# Design review: a minibinder for acyl carrier protein

The target is an acyl carrier protein from Alphaproteobacteria.

Target sequence: MADTVRDTMTTTPHTKDAIRDELMRIIAREGELEPERLVPDATLDTIGIASHDLVLILMSIEETFDLYVTVDSDFADVETLDQLLNLLTERIREHQAEAAAPATA

Starting binder sequence: SNITPEETMKENRRIFDEQAALRDKFENEVLSKKEKEEIIGKLEDLIKQQEKLVREAPDDDDSHLLLNFIKELAAEVKAAV

Every structure and change in binding described here is a computed prediction rather than an experimental observation.

## The binder's loops and helices

Design 1 replaces D with E at position 60, in a binder loop. The starting binder, which is the running best, has no reliable placement on the target, so D60 has no assignable contacts. The variant's predicted affinity probably stays level with the running best. Its placement is also uncertain, and lengthening the side chain while keeping its charge appears to change little.

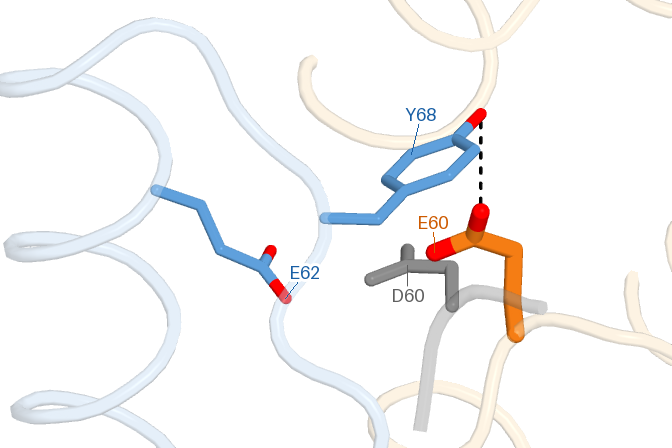
D to E at binder position 60, with the old side chain in gray, the new one in orange, and target residues E62 and Y68 in blue. In every panel, a dashed line is a polar contact in that particular model; some don't hold up in repeat predictions, and the text doesn't count them.

Design 2 combines T to F at loop position 4 with F to H at position 69 in helix 3. Neither original residue has known partners. Checked in silico, the pair looks like a wash and is set aside. The binder still has no settled position, so contacts cannot tell us whether the replacements are both neutral or cancel out.

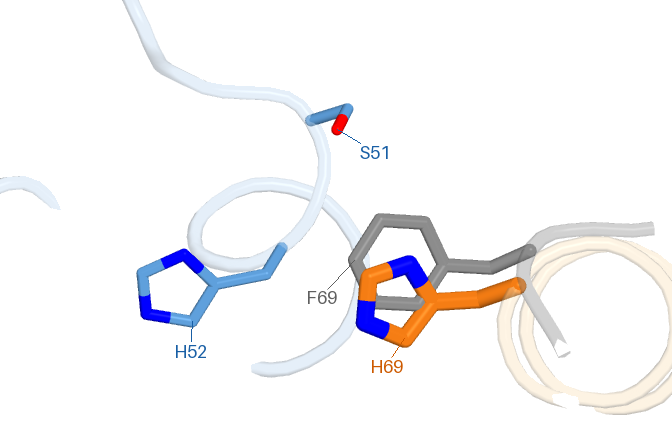
F to H at binder position 69, shown with target S51 and H52.

Design 3 changes M to K at position 9 in helix 1, where the methionine's contacts are undefined. Swapped into the running best, the change is predicted to leave binding about the same. The added positive charge brings no dependable pose, and M9 stays.

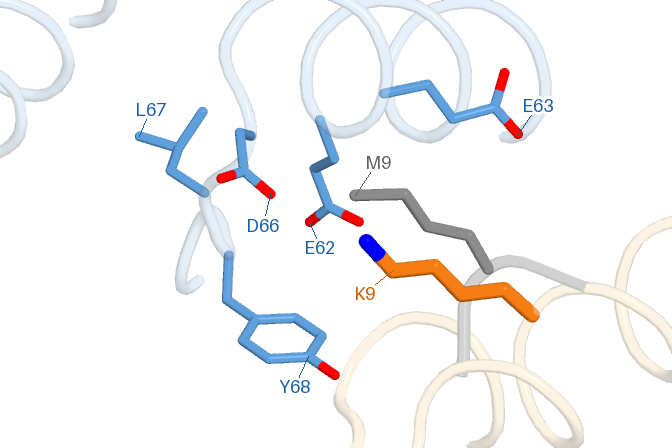
M to K at binder position 9, shown with target E62, E63, D66, L67 and Y68.

Design 4 pairs R to M at position 13 in helix 1 with F to Y at position 69, again without trustworthy contacts for the old residues. The variant's modelled affinity probably sinks below the running best. With two replacements and an uncertain pose, the cause cannot be assigned, and neither is kept.

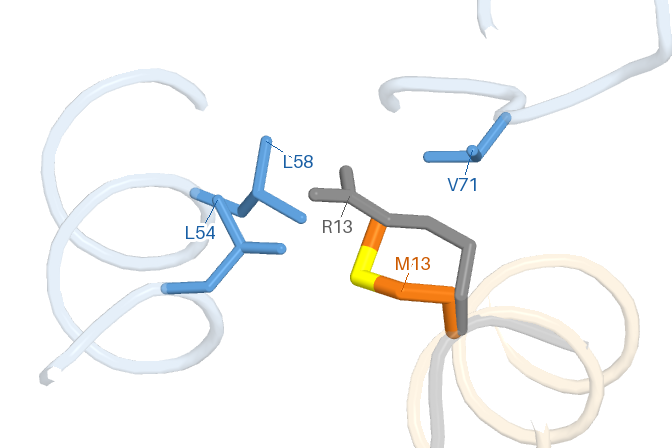
R to M at binder position 13, with the old binder laid onto the new pose and target L54, L58 and V71 drawn.

Design 5 changes F to S at position 16 in helix 1, whose partners are unresolved in the running best. In silico, it looks like a downgrade. No reliable contacts explain this, though trading a large aromatic ring for a small polar group may remove useful nonpolar surface.

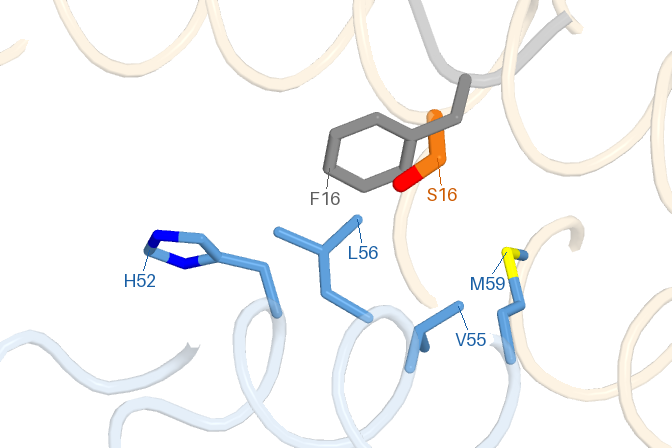
F to S at binder position 16, shown with target H52, V55, L56 and M59.

Design 6 makes two replacements in helix 1, P to I at position 5 and F to R at position 16, both without defined contacts beforehand. Introduced into the running best, they are predicted to impair binding. The pose remains unresolved. Both designs that remove F16 lose ground, suggesting a preference for a hydrophobic residue there, although position 5 may contribute here. The starting binder remains the running best.

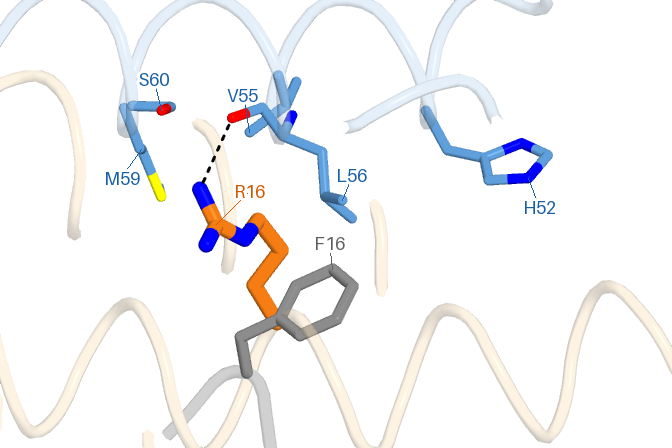
F to R at binder position 16, shown with target H52, V55, L56, M59 and S60.

## Helix 3 and the loop leading into it

Design 7 replaces D with L at position 61, at the start of helix 3, where the aspartate has no established partners. The variant's predicted affinity probably rises far above the running best. The binder now takes a well-defined position, with L61 resting against target L58, V69 and V71 and its backbone hydrogen bonded to the backbone of target V69.

Leucine likely suits this nonpolar patch because burying it is favorable, whereas aspartate would have to shed water with no compensating charge nearby. This design becomes the running best.

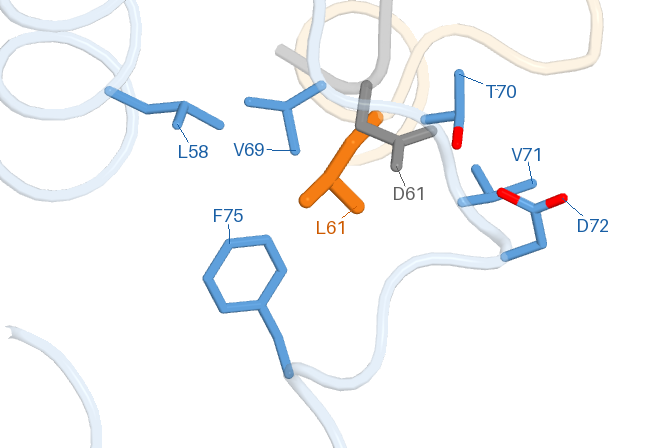
D to L at binder position 61, shown with target L58, V69, T70, V71, D72 and F75.

Design 8 combines D to R at position 62 with F to Y at position 69. Binder D62 touches target L58 and lies near the similarly charged target E62, while binder F69 rests on target S51 and H52. Checked in silico, the pair looks like a severe downgrade and is dropped. The binder can no longer be placed reliably, even though arginine might have complemented target E62. Tyrosine at position 69 also appears in the unfavorable design 4, but neither design isolates it.

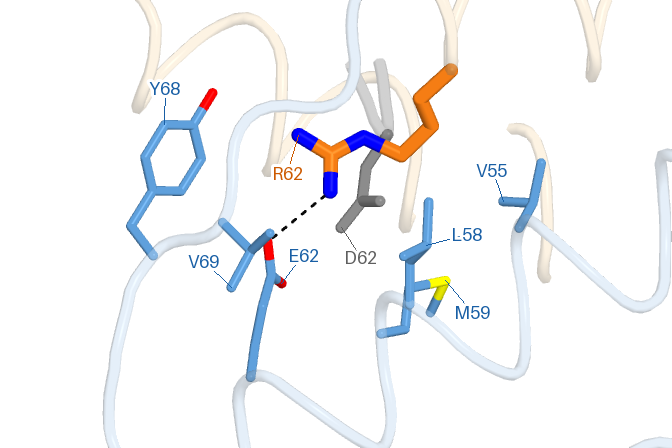
D to R at binder position 62, shown with target V55, L58, M59, E62, Y68 and V69.

Design 9 changes L to T at position 61, where leucine contacts target L58, V69 and V71. Swapped into the running best, the change is expected to weaken binding. T61 touches target V71 and hydrogen bonds to its backbone, but gives up the contacts with target L58 and V69. Binder D59 also loses its hydrogen bond to target Y68, and binder H64 its contact with target V71. Threonine is probably too small and polar to fill the patch, so L61 stays.

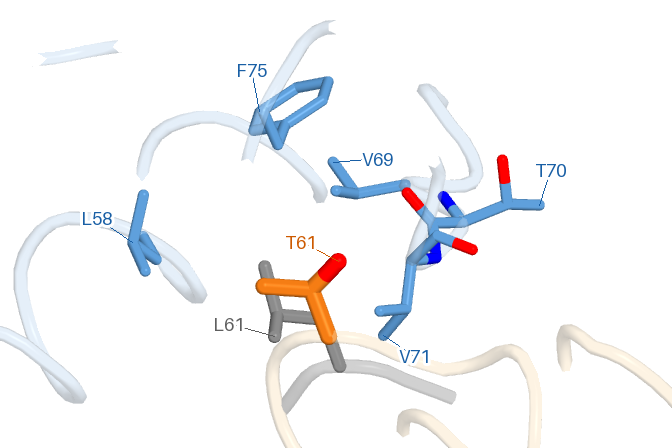
L to T at binder position 61, shown with target L58, V69, T70, V71 and F75.

Design 10 changes L to V at position 65 in helix 3, where leucine only grazes target V55 and L58. The variant's computed affinity probably falls far below the running best. V65 sits against target V55, while binder H64 loses contact with target V71. These small shifts hardly explain so large a drop. One possibility is that valine, which branches close to the backbone and favors helices less than leucine does, disturbs helix 3.

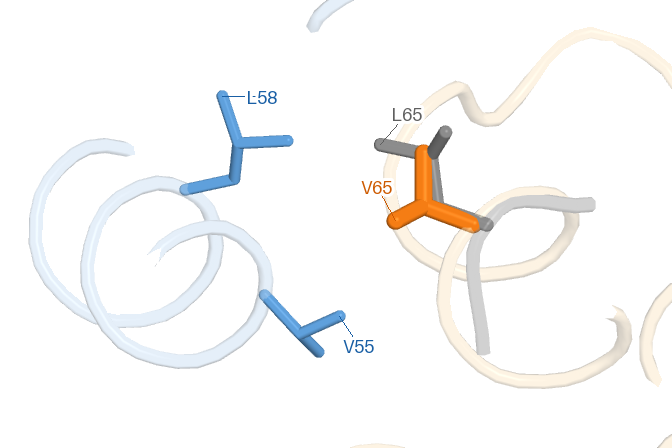
L to V at binder position 65, shown with target V55 and L58.

Design 11 pairs D to N at loop position 59 with L to D at position 65. Binder D59 hydrogen bonds to target Y68, touches T70 and shares a backbone hydrogen bond with V71; binder L65 brushes target V55 and L58. In silico, this looks like a major downgrade, and neither replacement is kept. The defined pose disappears. Asparagine may alter the loop's hydrogen bonding, or aspartate may destabilize the helix, but the two effects cannot be separated.

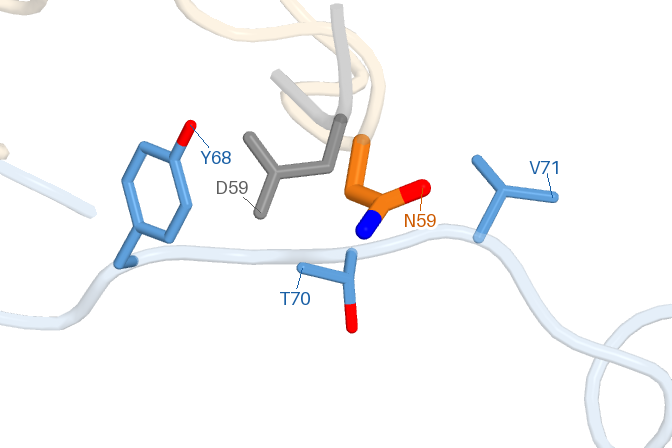
D to N at binder position 59, shown with target Y68, T70 and V71.

Design 12 changes F to V at position 69, where the ring lies against target S51 and H52. Placed in the running best, the replacement is predicted to boost binding. Binder V69 touches the same two residues, so its partners alone do not explain the gain. A compact side chain may fit more easily here, consistent with the lack of improvement in the paired designs carrying histidine or tyrosine. The running best now carries L61 and V69.

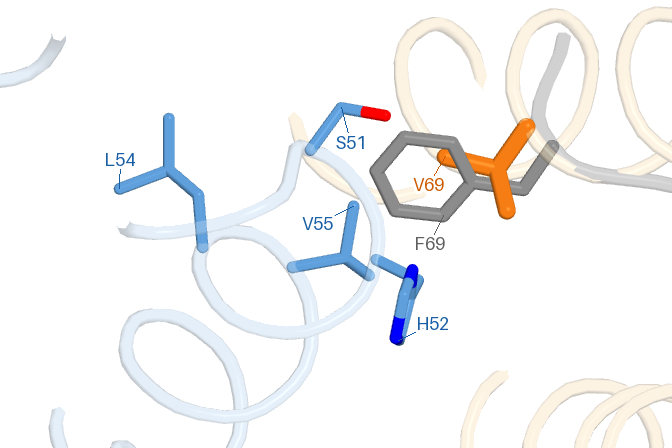
F to V at binder position 69, shown with target S51, H52, L54 and V55.

Design 13 combines D to S at position 60 with D to I at position 62. Both aspartates lie near the negatively charged target E62, and D60 also touches target Y68. The variant's predicted affinity probably climbs above the running best. S60 keeps the Y68 contact, and I62 nestles against target L58, M59 and E62. Elsewhere, binder T8 gains contact with target Y68, while binder D59 loses contact with target T70.

Less charge repulsion and more nonpolar packing are plausible reasons, though neither replacement can be credited alone. Both are carried into the running best.

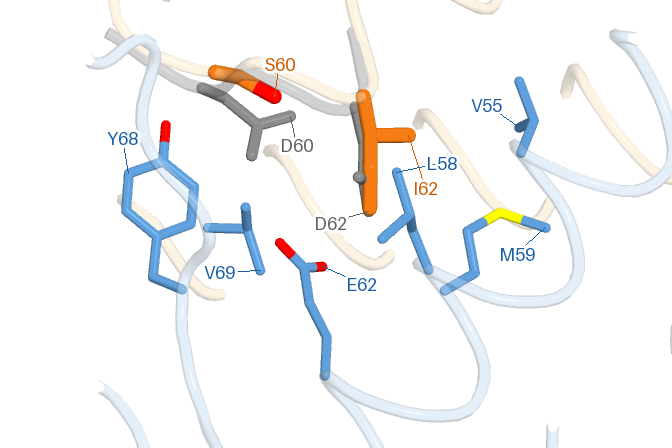
D to I at binder position 62 and D to S at position 60, shown with target V55, L58, M59, E62, Y68 and V69.

## Helix 1 near target E62 and Y68

Design 14 pairs M to Y at position 9 with P to W at loop position 58. Binder M9 lies against target E62 and Y68, and binder P58 makes only glancing contact with target V71. Checked in silico, the pair looks like a steep downgrade and is discarded. No dependable pose remains. Either bulky ring could crowd the interface, or losing proline could loosen the loop.

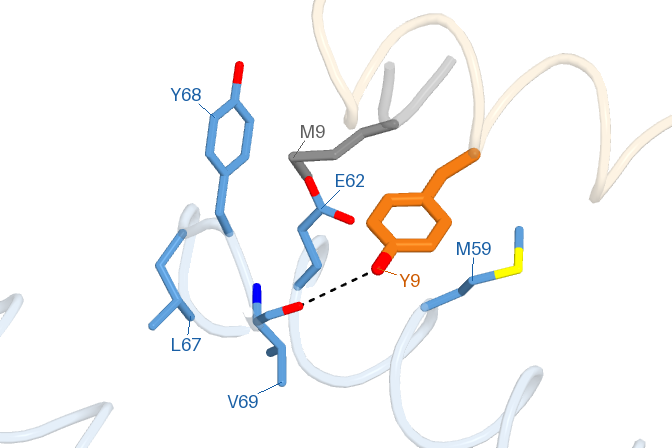
M to Y at binder position 9, shown with target M59, E62, L67, Y68 and V69.

Design 15 combines M to R at position 9 with R to S at position 13. Binder M9 contacts target E62 and Y68, while binder R13 rests on target M59 and forms a salt bridge with E63. Swapped into the running best, the pair leaves predicted binding essentially unaltered.

R9 forms a salt bridge with target D66 and a hydrogen bond to the backbone of target L67. S13 only skims target M59, and binder D59 regains contact with target T70. The new salt bridge may offset the lost one, and the running best is unchanged.

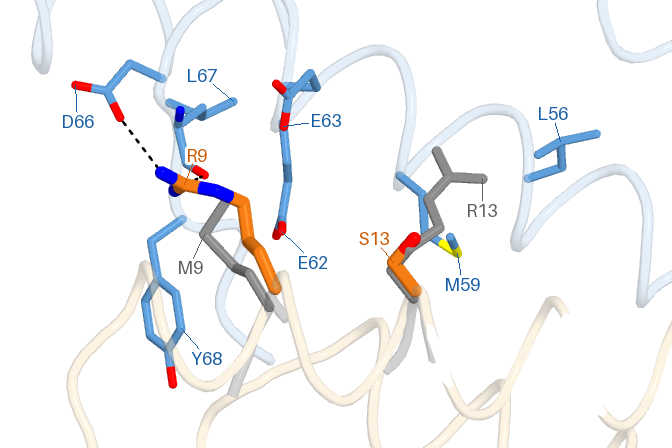
M to R at binder position 9 and R to S at position 13, shown with target L56, M59, E62, E63, D66, L67 and Y68.

## Helix 3 beside target V55

Design 16 changes L to E at position 65, where leucine lightly touches target V55 and L58. The variant's modelled affinity probably stays level with the running best, which keeps L65. E65 just reaches target V55. Since a charged residue is tolerated, hydrophobic burial is unlikely to be this position's main role. Leucine and glutamate both favor helices, while valine and aspartate do so less, which could account for all the designs that vary it.

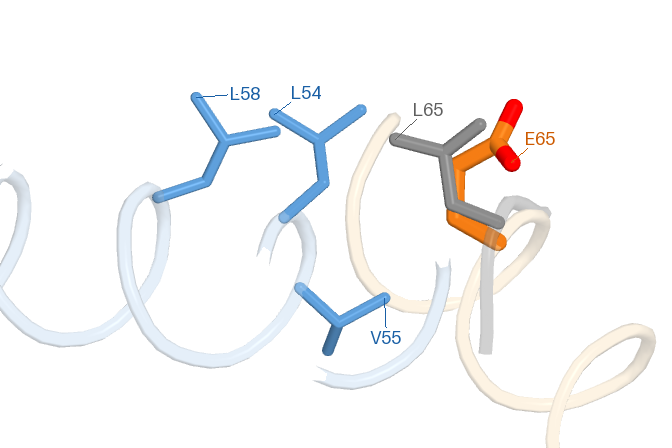
L to E at binder position 65, shown with target L54, V55 and L58.

## The whole interface

The best design overall is design 13, which has a confidently modelled interface and is predicted to bind far better than the start. It carries D to S at position 60, D to L at position 61, D to I at position 62 and F to V at position 69.

Final binder sequence: SNITPEETMKENRRIFDEQAALRDKFENEVLSKKEKEEIIGKLEDLIKQQEKLVREAPDSLISHLLLNVIKELAAEVKAAV

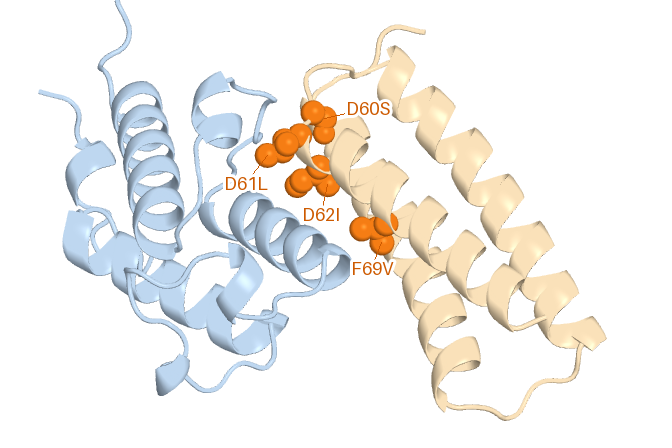
The final complex, with the target in pale blue, the binder in pale orange and the side chains that differ from the start as orange spheres.

The predictions favor a binder that covers the target's nonpolar surface with the start of helix 3. The clearest preference is for leucine at position 61, which in the final complex meets target V69, V71 and F75 and makes a backbone hydrogen bond with target V69. Beside it, small neutral S60 and hydrophobic I62 are favored as a pair over two aspartates near target E62. At binder position 69, compact valine is preferred to phenylalanine against target S51 and H52.

On helix 1, the predictions support keeping a large hydrophobic residue at position 16, where phenylalanine covers target H52, V55, L56 and M59. Binder M9 lies against target E62 and Y68, and binder R13 pairs with target E63, although R9 with S13 does about as well. Binder D59 adds hydrogen bonds to target Y68 and the backbone of V71, but its contribution is never isolated.

The predictions argue against aspartate or threonine at position 61, serine at position 16, and valine at position 65, where a helix-friendly side chain seems to matter more than a nonpolar one. They also strongly disfavor three binder combinations whose members cannot be judged separately: R62 with Y69, N59 with D65, and Y9 with W58.